The target was an antibiotic biosynthesis monooxygenase from Polymorphobacter.

Target sequence: MIIIIARAEVDPEALEIVEAAMAKMMRATWEEPGCISYSMAVEDRERGIISVVERWEDEAAIKRHFAMPHMAIFNAAVAGHGRSMDAKMYDAANERALPA

Starting antibody Fv, numbered sequentially along each chain: VH: EVKLHQSGAELVNPGASVKISCKAPGYDDNDYYMEWVKQRPGHGLEWIGEILPGDGDANYNEKFKDKATFTADTSSNTAYMQLSSLTSDDSAVYYCAKSAKLYWGQGTTVTVSS VL: DIELTQSPSSMYASLGERVTITCKASQDILFMLNWFQQKPGKSPKTLIYHATKLNDGVPSRFSGSGSGQDYSLIISSLEFEDMGIYYCLQGVELPRTFGGGTKLELK

Co-folded model of the target and the binder:
Amino acid sequence: MIIIIARAEVDPEALEIVEAAMAKMMRATWEEPGCISYSMAVEDRERGIISVVERWEDEAAIKRHFAMPHMAIFNAAVAGHGRSMDAKMYDAANERALPA
Amino acid sequence: EVKLHQSGAELVNPGASVKISCKAPGYDDNDYYMEWVKQRPGHGLEWIGEILPGDGDANYNEKFKDKATFTADTSSNTAYMQLSSLTSDDSAVYYCAKSAKLYWGQGTTVTVSS
Amino acid sequence: DIELTQSPSSMYASLGERVTITCKASQDILFMLNWFQQKPGKSPKTLIYHATKLNDGVPSRFSGSGSGQDYSLIISSLEFEDMGIYYCLQGVELPRTFGGGTKLELK
């Protein structure tokens, strides 16, 4: 399993546009082969901070995700509104329940 | 397994409209599209479009954009497709299907008298 | 629009035979392919989603394989109830498009 954790900063004035694009992107991504979970949410509206958490079966699923038509649509919809992005990918194993 | 229940067969006059319903069981996820499909002998299967029931977001095949209109009622878990200005070319079996695993309804036969 | 070409358009096969049906796309469809079966007078039944995943309640003799533009549906040992028409459907781009179907009949 692969986990991606990202934080993006966007222009706060563009949040309405960015949120609409995020919703469409998430819905399309949930239908993808190998997508376990995919979440983008506004963390701080005043600063335009977006928190992203993704879980994928493997790197092949992530590579397919980057090639999906809805990725290009999303990138076009948010073009010119982004200020920064930090994203990291982690290998994860041995999923278990929280301690009782 | 999701079971989709469609409204019954329709026999209609040219120029009329029909509204086909597709009821899903109470399911916990409005995040998946309801697909609409047309089947005619000799013309294969055609994708009409899709609707996301929760917010009414819809995508139409350009071929059907002036023919079909999608709505949904989340309180009854029912999606609708209205077909307008019916002609003999609209005589077909119409299916709904739920993505991503594509669970199909039983089909609704529309017959336009010519 | 993405074109899906199924082969063969029709075939005869014997009980217990291994059957392979192919679907070729005009471009990479990134595993976003469904296989479904339709029997005369019945609604479609999805067998495979995401190119290789067996749908709920589908017998394990059905499997899907492939990648890129080339996909296959495999029936490992044909049974009497497997007669019907088999279709592929891509979900990577709108409009979603169907293959022309493969009619499978017992010999």
């Amino acid at each position: 399993m692969i986990i991606i954790i990202a934080r993006a900063e966007v222009d706060p004035e563009a949040l309405e546009i960015v949120e609409a694009a995020m919703a469409k992107m998430m819905r399309a991504t949930w239908e993808e082969p190998g997508c376990i979970s995919y979440s983008m949410a506004v963390e701080d509206r005043e600063r335009g901070i977006i928190s992203v958490v993704e879980r994928w079966e493997d790197e092949a699923a992530i590579k397919r995700h980057f090639a999906m038509p809805h990725m290009a649509i999303f990138n076009a919809a948010v073009a010119g509104h982004g200020r920064s992005m930090d994203a990291k990918m982690y290998d994860a194993a041995n999923e278990r329940a929280l301690p009782a | 397994e999701v079971k989709l229940h469609q409204s019954g067969a329709e026999l209609v006059n040219p120029g009329a409209s029909v509204k086909i319903s597709c009821k899903a069981p109470g399911y916990d996820d409005n995040d998946y599209y309801m697909e609409w499909v047309k089947q005619r002998p000799g013309h294969g299967l055609e994708w009409i479009g899709e609707i996301l029931p929760g917010d009414g977001d819809a995508n139409y095949n350009e071929k059907f954009k002036d023919k079909a209109t999608f709505t949904a009622d989340t309180s009854s878990n029912t999606a609708y497709m209205q077909l307008s200005s019916l002609t003999s070319d609209d005589s077909a079996v119409y299916y709904c299907a739920k993505s991503a695993k594509l669970y199909w309804g039983q089909g609704t036969t529309v017959t336009v008298s010519s | 629009d993405i074109e899906l070409t199924q082969s063969p358009s029709s075939m005869y096969a014997s009980l217990g035979e291994r059957v392979t049906i192919t679907c070729k796309a005009s471009q990479d469809i990134l595993f976003m392919l469904n296989w479904f079966q339709q029997k005369p007078g019945k609604s479609p039944k999805t067998l495979i989603y995401h190119a290789t995943k067996l749908n709920d309640g589908v017998p394990s003799r059905f499997s899907g394989s492939g990648s890129g533009q080339d996909y296959s549906l495999i029936i490992s040992s044909l049974e009497f109830e497997d007669m019907g028409i088999y279709y592929c459907l891509q979900g990577v781009e709108l409009p979603r498009t169907f293959g022309g179907g493969t009619k499978l009949e017992l010999k």

All structures and effects on binding described here were computational predictions, not measurements.

## Trial 1: VL 50 and 96

Mutating VL histidine 50 to methionine and VL arginine 96 to lysine was predicted to make the Fv a far looser partner. In the parent, the best design so far, VL His50 hydrogen-bonded to the backbone of target Glu31 and lay against target Pro33, while VL Arg96 formed a salt bridge with the same glutamate. Methionine lacks histidine's polar ring, but the variant could not be placed reliably, and neither mutation could be blamed alone.

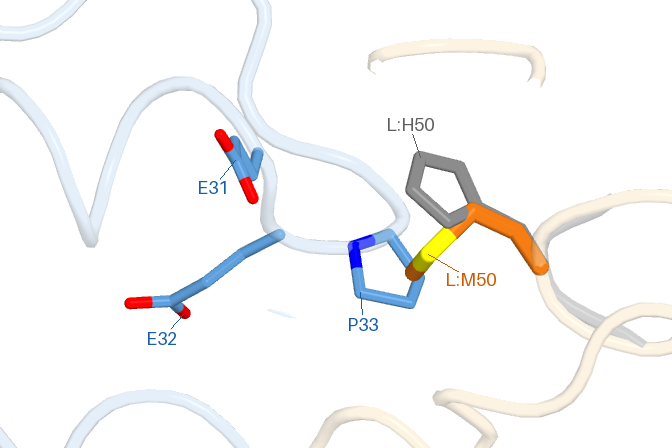
VL histidine 50 (gray) to methionine (orange), overlaid on the parent's pose, with target Glu31, Glu32 and Pro33 (blue). The close-ups each come from a single predicted structure, whose polar contacts are dashed; some don't hold up in repeat predictions, and the text doesn't count them.

## Trial 2: VL 92

The computed consequence of VL valine 92 to isoleucine was greatly weakened binding. Valine had rested against target Pro69, and the variant had no dependable pose. The site may have lacked room for even one more carbon.

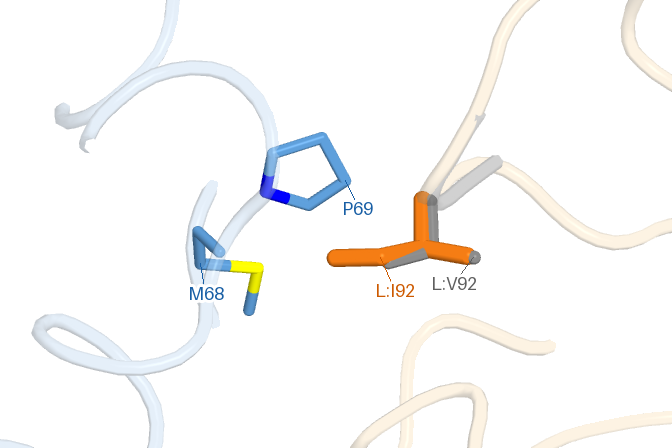
VL valine 92 to isoleucine, overlaid on the parent's pose, with target Met68 and Pro69.

## Trial 3: VL 50

VL histidine 50 to tyrosine sharply weakened predicted binding. The variant's position on the target was uncertain. Although also aromatic, tyrosine is longer, and probably could not reproduce histidine's hydrogen bond to the target Glu31 backbone while fitting against Pro33.

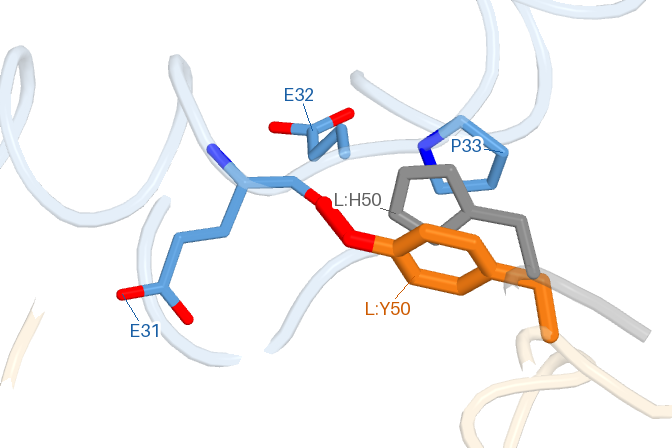
VL histidine 50 to tyrosine, with target Glu31, Glu32 and Pro33.

## Trial 4: VH 33 and 52

With VH tyrosine 33 to leucine and VH leucine 52 to glutamate, the target was expected to find an essentially unchanged partner. VH Tyr33 had only grazed target Glu31, whereas its replacement packed against target Arg27. VH Glu52 kept that position's packing on Arg27 and added a salt bridge. These gains may have been offset when VH Ala100 and VL Arg96 lost their contacts with target Glu31. The parent was retained.

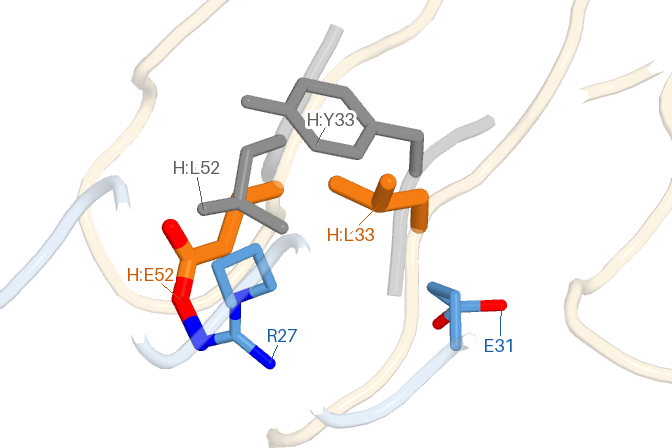
VH leucine 52 to glutamate and tyrosine 33 to leucine, with target Arg27 and Glu31.

## Trial 5: VH 31 and VL 50

The modelled result of VH aspartate 31 to valine with VL histidine 50 to isoleucine was much weaker binding. VH Asp31 had leaned on target Trp30, and no trustworthy pose emerged for the variant. Isoleucine's side chain cannot hydrogen-bond to the target Glu31 backbone, which, given trial 3, made the VL mutation the likelier cause.

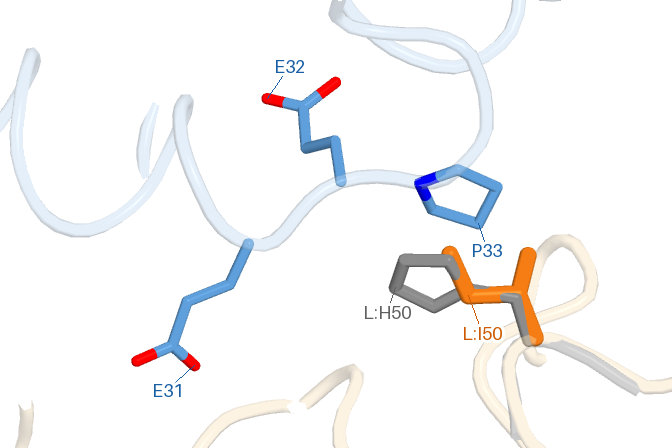
VL histidine 50 to isoleucine, overlaid on the parent's pose, with target Glu31, Glu32 and Pro33.

## Trial 6: VH 55

VH aspartate 55 to asparagine weakened predicted binding. The aspartate had formed a salt bridge with target Arg27, and the variant could not be positioned with confidence. Because asparagine is similar in size but neutral, the lost charge probably mattered.

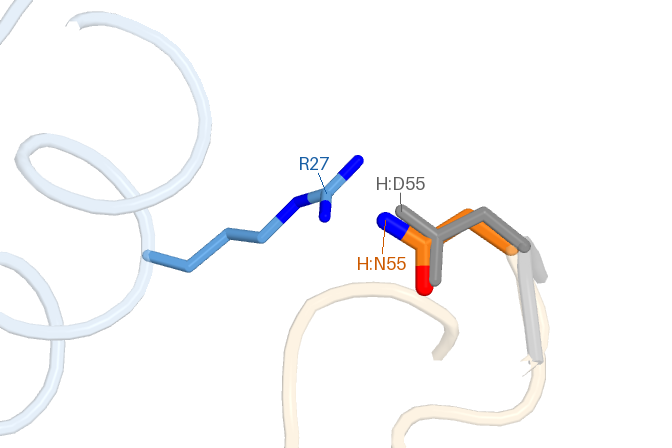
VH aspartate 55 to asparagine, overlaid on the parent's pose, with target Arg27.

## Trial 7: VH 33 and 52

Introducing VH tyrosine 33 to aspartate and VH leucine 52 to phenylalanine was predicted to give a far tighter partner, and this variant became the parent. Like leucine, VH Phe52 packed against target Arg27, which gained a salt bridge from VH Asp57. An aromatic face suits arginine's flat, charged group, although neither mutation was tested alone.

Other changes did not explain the gain: VH Asp33 sat near the like-charged target Glu31, and VH Asp31 and Ala100 lost their packing on target Trp30 and Glu31, respectively.

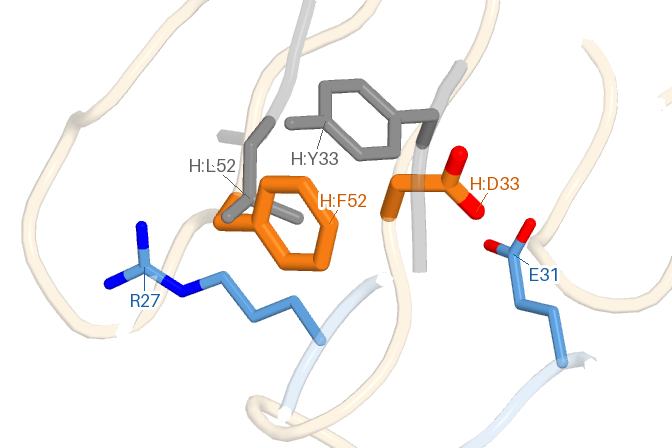
VH leucine 52 to phenylalanine and tyrosine 33 to aspartate, with target Arg27 and Glu31.

## Trial 8: VL 31

The computed consequence of VL phenylalanine 31 to leucine was strengthened binding, and the mutation was carried forward. Both side chains lay against target Arg64, so the contacts did not account for the difference. The smaller leucine may have fitted better along the arginine's aliphatic stem.

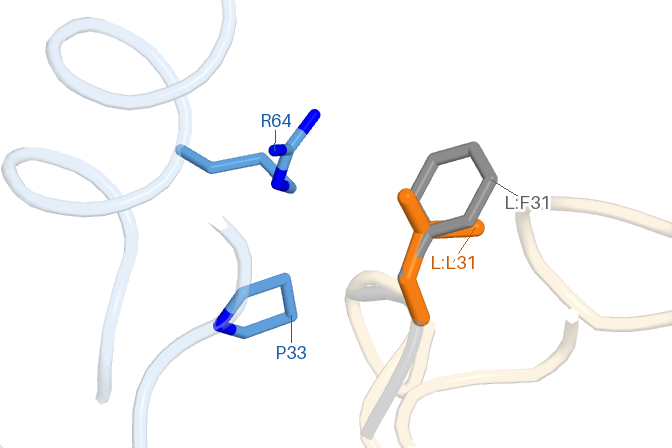
VL phenylalanine 31 to leucine, with target Pro33 and Arg64.

## Trial 9: VH 28 and VL 31

VH aspartate 28 to threonine, combined with VL leucine 31 to alanine, weakened predicted binding. Neither residue at VH 28 engaged the target steadily. VL Ala31 gave up the packing on target Arg64 and only brushed Pro33. Alanine was probably too short, and a new contact between VL His50 and target Glu32 did not appear to compensate.

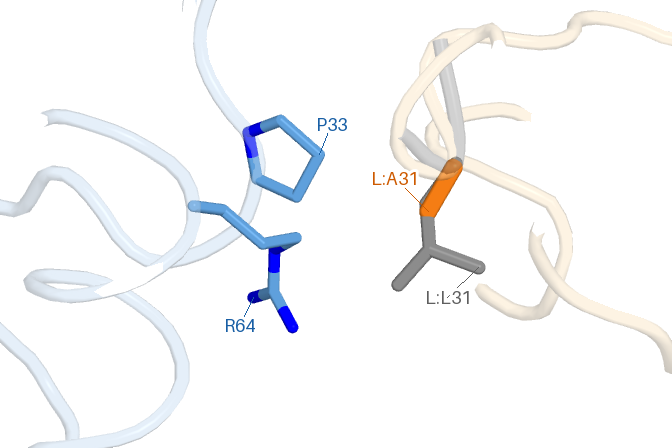
VL leucine 31 to alanine, with target Pro33 and Arg64.

## Trial 10: VH 28 and VL 32

With VH aspartate 28 to threonine and VL methionine 32 to leucine, the target was expected to find a looser partner. VH 28 again made no lasting contact. VL Met32 had spanned target Glu31, Pro33 and Met68, whereas leucine reached only the last two, suggesting that a long, unbranched side chain suited this position.

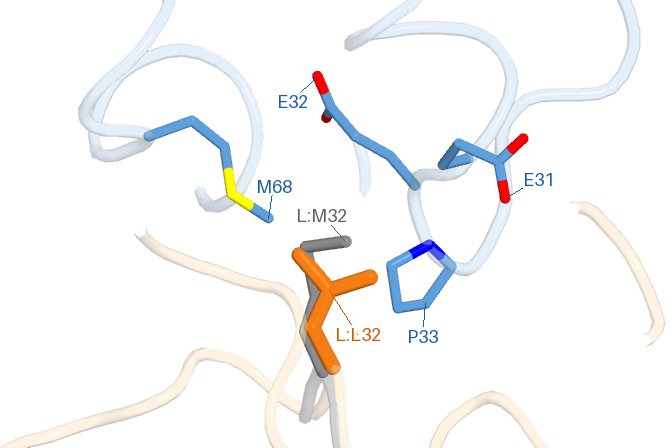
VL methionine 32 to leucine, with target Glu31, Glu32, Pro33 and Met68.

## Trial 11: VH 28

The modelled result of VH aspartate 28 to threonine alone was roughly preserved binding, and the parent was kept. The position remained without a stable contact, although the VH Ala100 backbone gained a hydrogen bond to target Glu31. This implicated the VL mutations in the losses of trials 9 and 10.

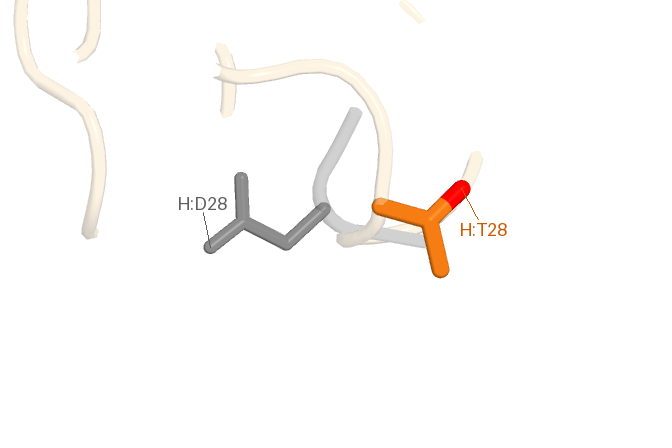
VH aspartate 28 to threonine, with the parent overlaid on the new pose and no target residue near enough to show.

## Trial 12: VH 32

VH tyrosine 32 to histidine left predicted binding about the same and was not adopted. In this parent the tyrosine only skimmed target Glu31, and histidine made no consistent contact, so there was apparently little to lose.

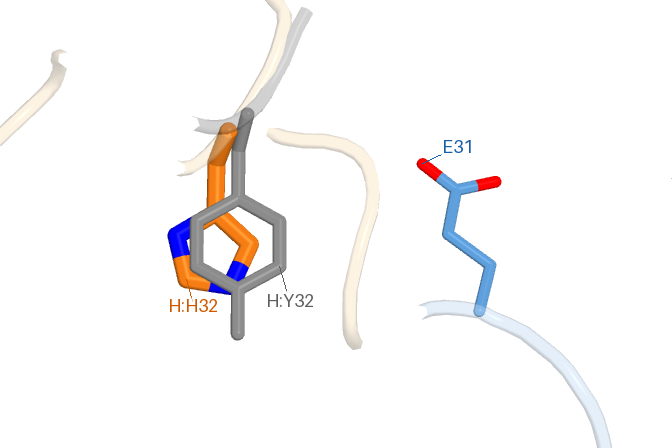
VH tyrosine 32 to histidine, with target Glu31.

## Trial 13: VH 52 and VL 30

Introducing VH phenylalanine 52 to glutamate and VL leucine 30 to aspartate was predicted to give a far looser partner. VH Phe52 had covered target Arg27, and VL Leu30 had nestled against target Arg64, Ala67 and Met68. The variant had no reliable pose. Both mutations replaced a hydrophobic side chain with a charge, but glutamate at VH 52 had been tolerated in trial 4, in a different background, so the VL mutation may have contributed substantially.

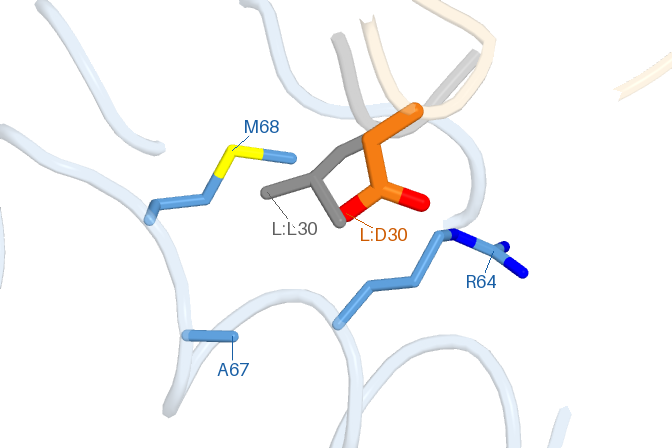
VL leucine 30 to aspartate, with target Arg64, Ala67 and Met68.

## Trial 14: VH 31

The computed consequence of VH aspartate 31 to glutamine was essentially preserved binding, and the parent stood. In this parent VH Asp31 again rested on target Trp30, as did the glutamine. Elsewhere, VH Tyr32 gained packing on Trp30, VH Asp33 replaced VH Asp55 in a salt bridge with target Arg27, and VH Glu35 approached the like-charged target Glu31. These shifts may have balanced out.

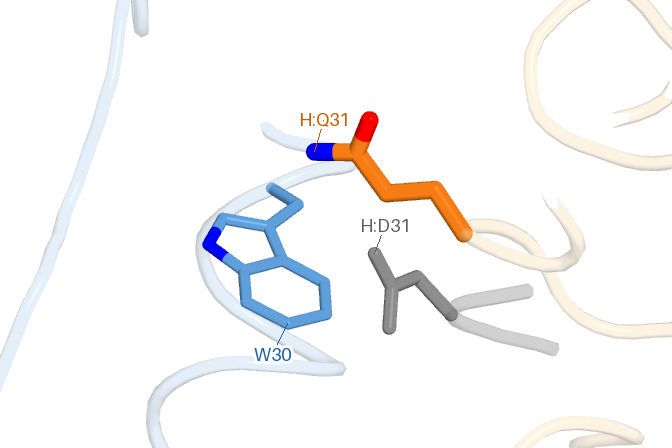
VH aspartate 31 to glutamine, with target Trp30.

## Trial 15: VH 31

VH aspartate 31 to valine left predicted binding largely unchanged and was not kept. Valine made only glancing contact with target Trp30, suggesting that the aspartate's packing there contributed little. Although the parent differed, this also supported VL Ile50 as the source of the loss in trial 5.

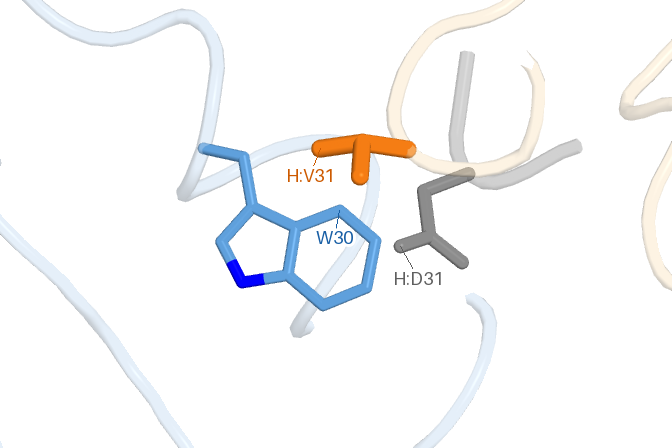
VH aspartate 31 to valine, with target Trp30.

## Trial 16: VL 30 and 31

With VL leucine 30 to arginine and VL leucine 31 to phenylalanine, the target was expected to find a much looser partner. VL Arg30 still met target Arg64, Ala67 and Met68, and VL Phe31 met target Pro33 and Arg64, so lost contacts did not explain the result. Reversing trial 8 probably cost something, and a positive charge beside target Arg64 may have added to it.

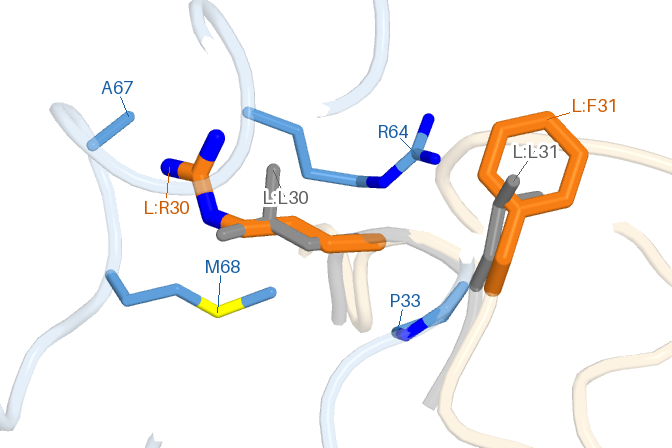
VL leucine 30 to arginine and leucine 31 to phenylalanine, with target Pro33, Arg64, Ala67 and Met68.

## Trial 17: VH 31 and VL 30

The modelled result of VH aspartate 31 to tryptophan with VL leucine 30 to tryptophan was greatly weakened binding. VH Trp31 did not maintain the contact with target Trp30, while VL Trp30 retained those with target Arg64, Ala67 and Met68. Excess bulk at VL 30 was a plausible cause, since VH 31 had tolerated other residues, but the two effects were not separated.

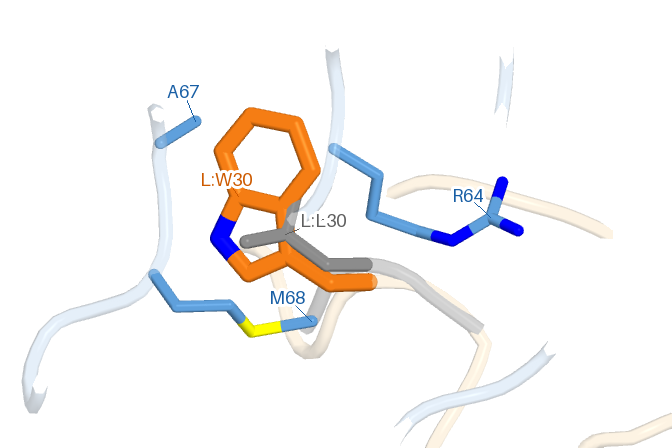
VL leucine 30 to tryptophan, with target Arg64, Ala67 and Met68.

## The final design and the target's preferences

The best design was that of trial 8, which carried VH Asp33, VH Phe52 and VL Leu31 and was predicted to bind far better than the start, with a confidently modelled interface.

Final sequence: VH: EVKLHQSGAELVNPGASVKISCKAPGYDDNDYDMEWVKQRPGHGLEWIGEIFPGDGDANYNEKFKDKATFTADTSSNTAYMQLSSLTSDDSAVYYCAKSAKLYWGQGTTVTVSS VL: DIELTQSPSSMYASLGERVTITCKASQDILLMLNWFQQKPGKSPKTLIYHATKLNDGVPSRFSGSGSGQDYSLIISSLEFEDMGIYYCLQGVELPRTFGGGTKLELK

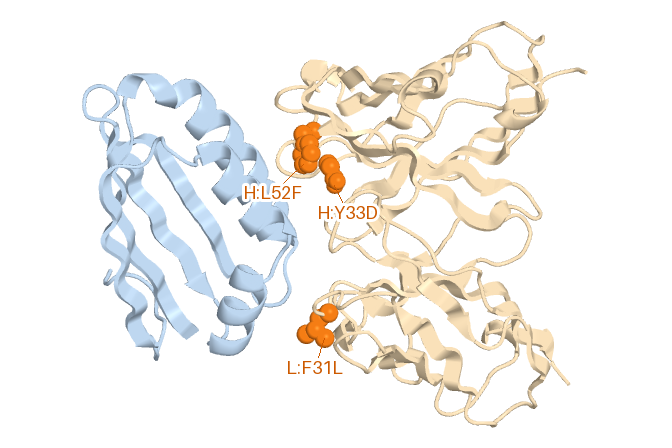
The whole final complex, with the target in pale blue, the binder in pale orange and side chains differing from the start as orange spheres.

On VH, the predictions favored aromatic and acidic residues facing the target helix bearing Lys24 and Arg27. VH Phe52 packed against the arginine, VH Asp55 formed a salt bridge with it, and VH Asp57 bridged to both. The benefit of VH Phe52 was seen only together with VH Asp33.

On VL, they favored histidine at 50 for the target Glu31 backbone and Pro33, surrounded by closely sized hydrophobic residues: Leu30 against target Arg64, Ala67 and Met68, Leu31 against target Arg64, Met32 across target Glu31, Pro33 and Met68, and Val92, alongside Glu93, against target Pro69.

VH 28, 31 and 32 tolerated the single mutations tried but offered no clear gain. The predictions argued against replacing VL His50 or Met32, neutralizing VH Asp55, enlarging VL Val92, or placing alanine or phenylalanine at VL 31. On the evidence of paired mutations only, they also disfavored charge or bulk at VL 30.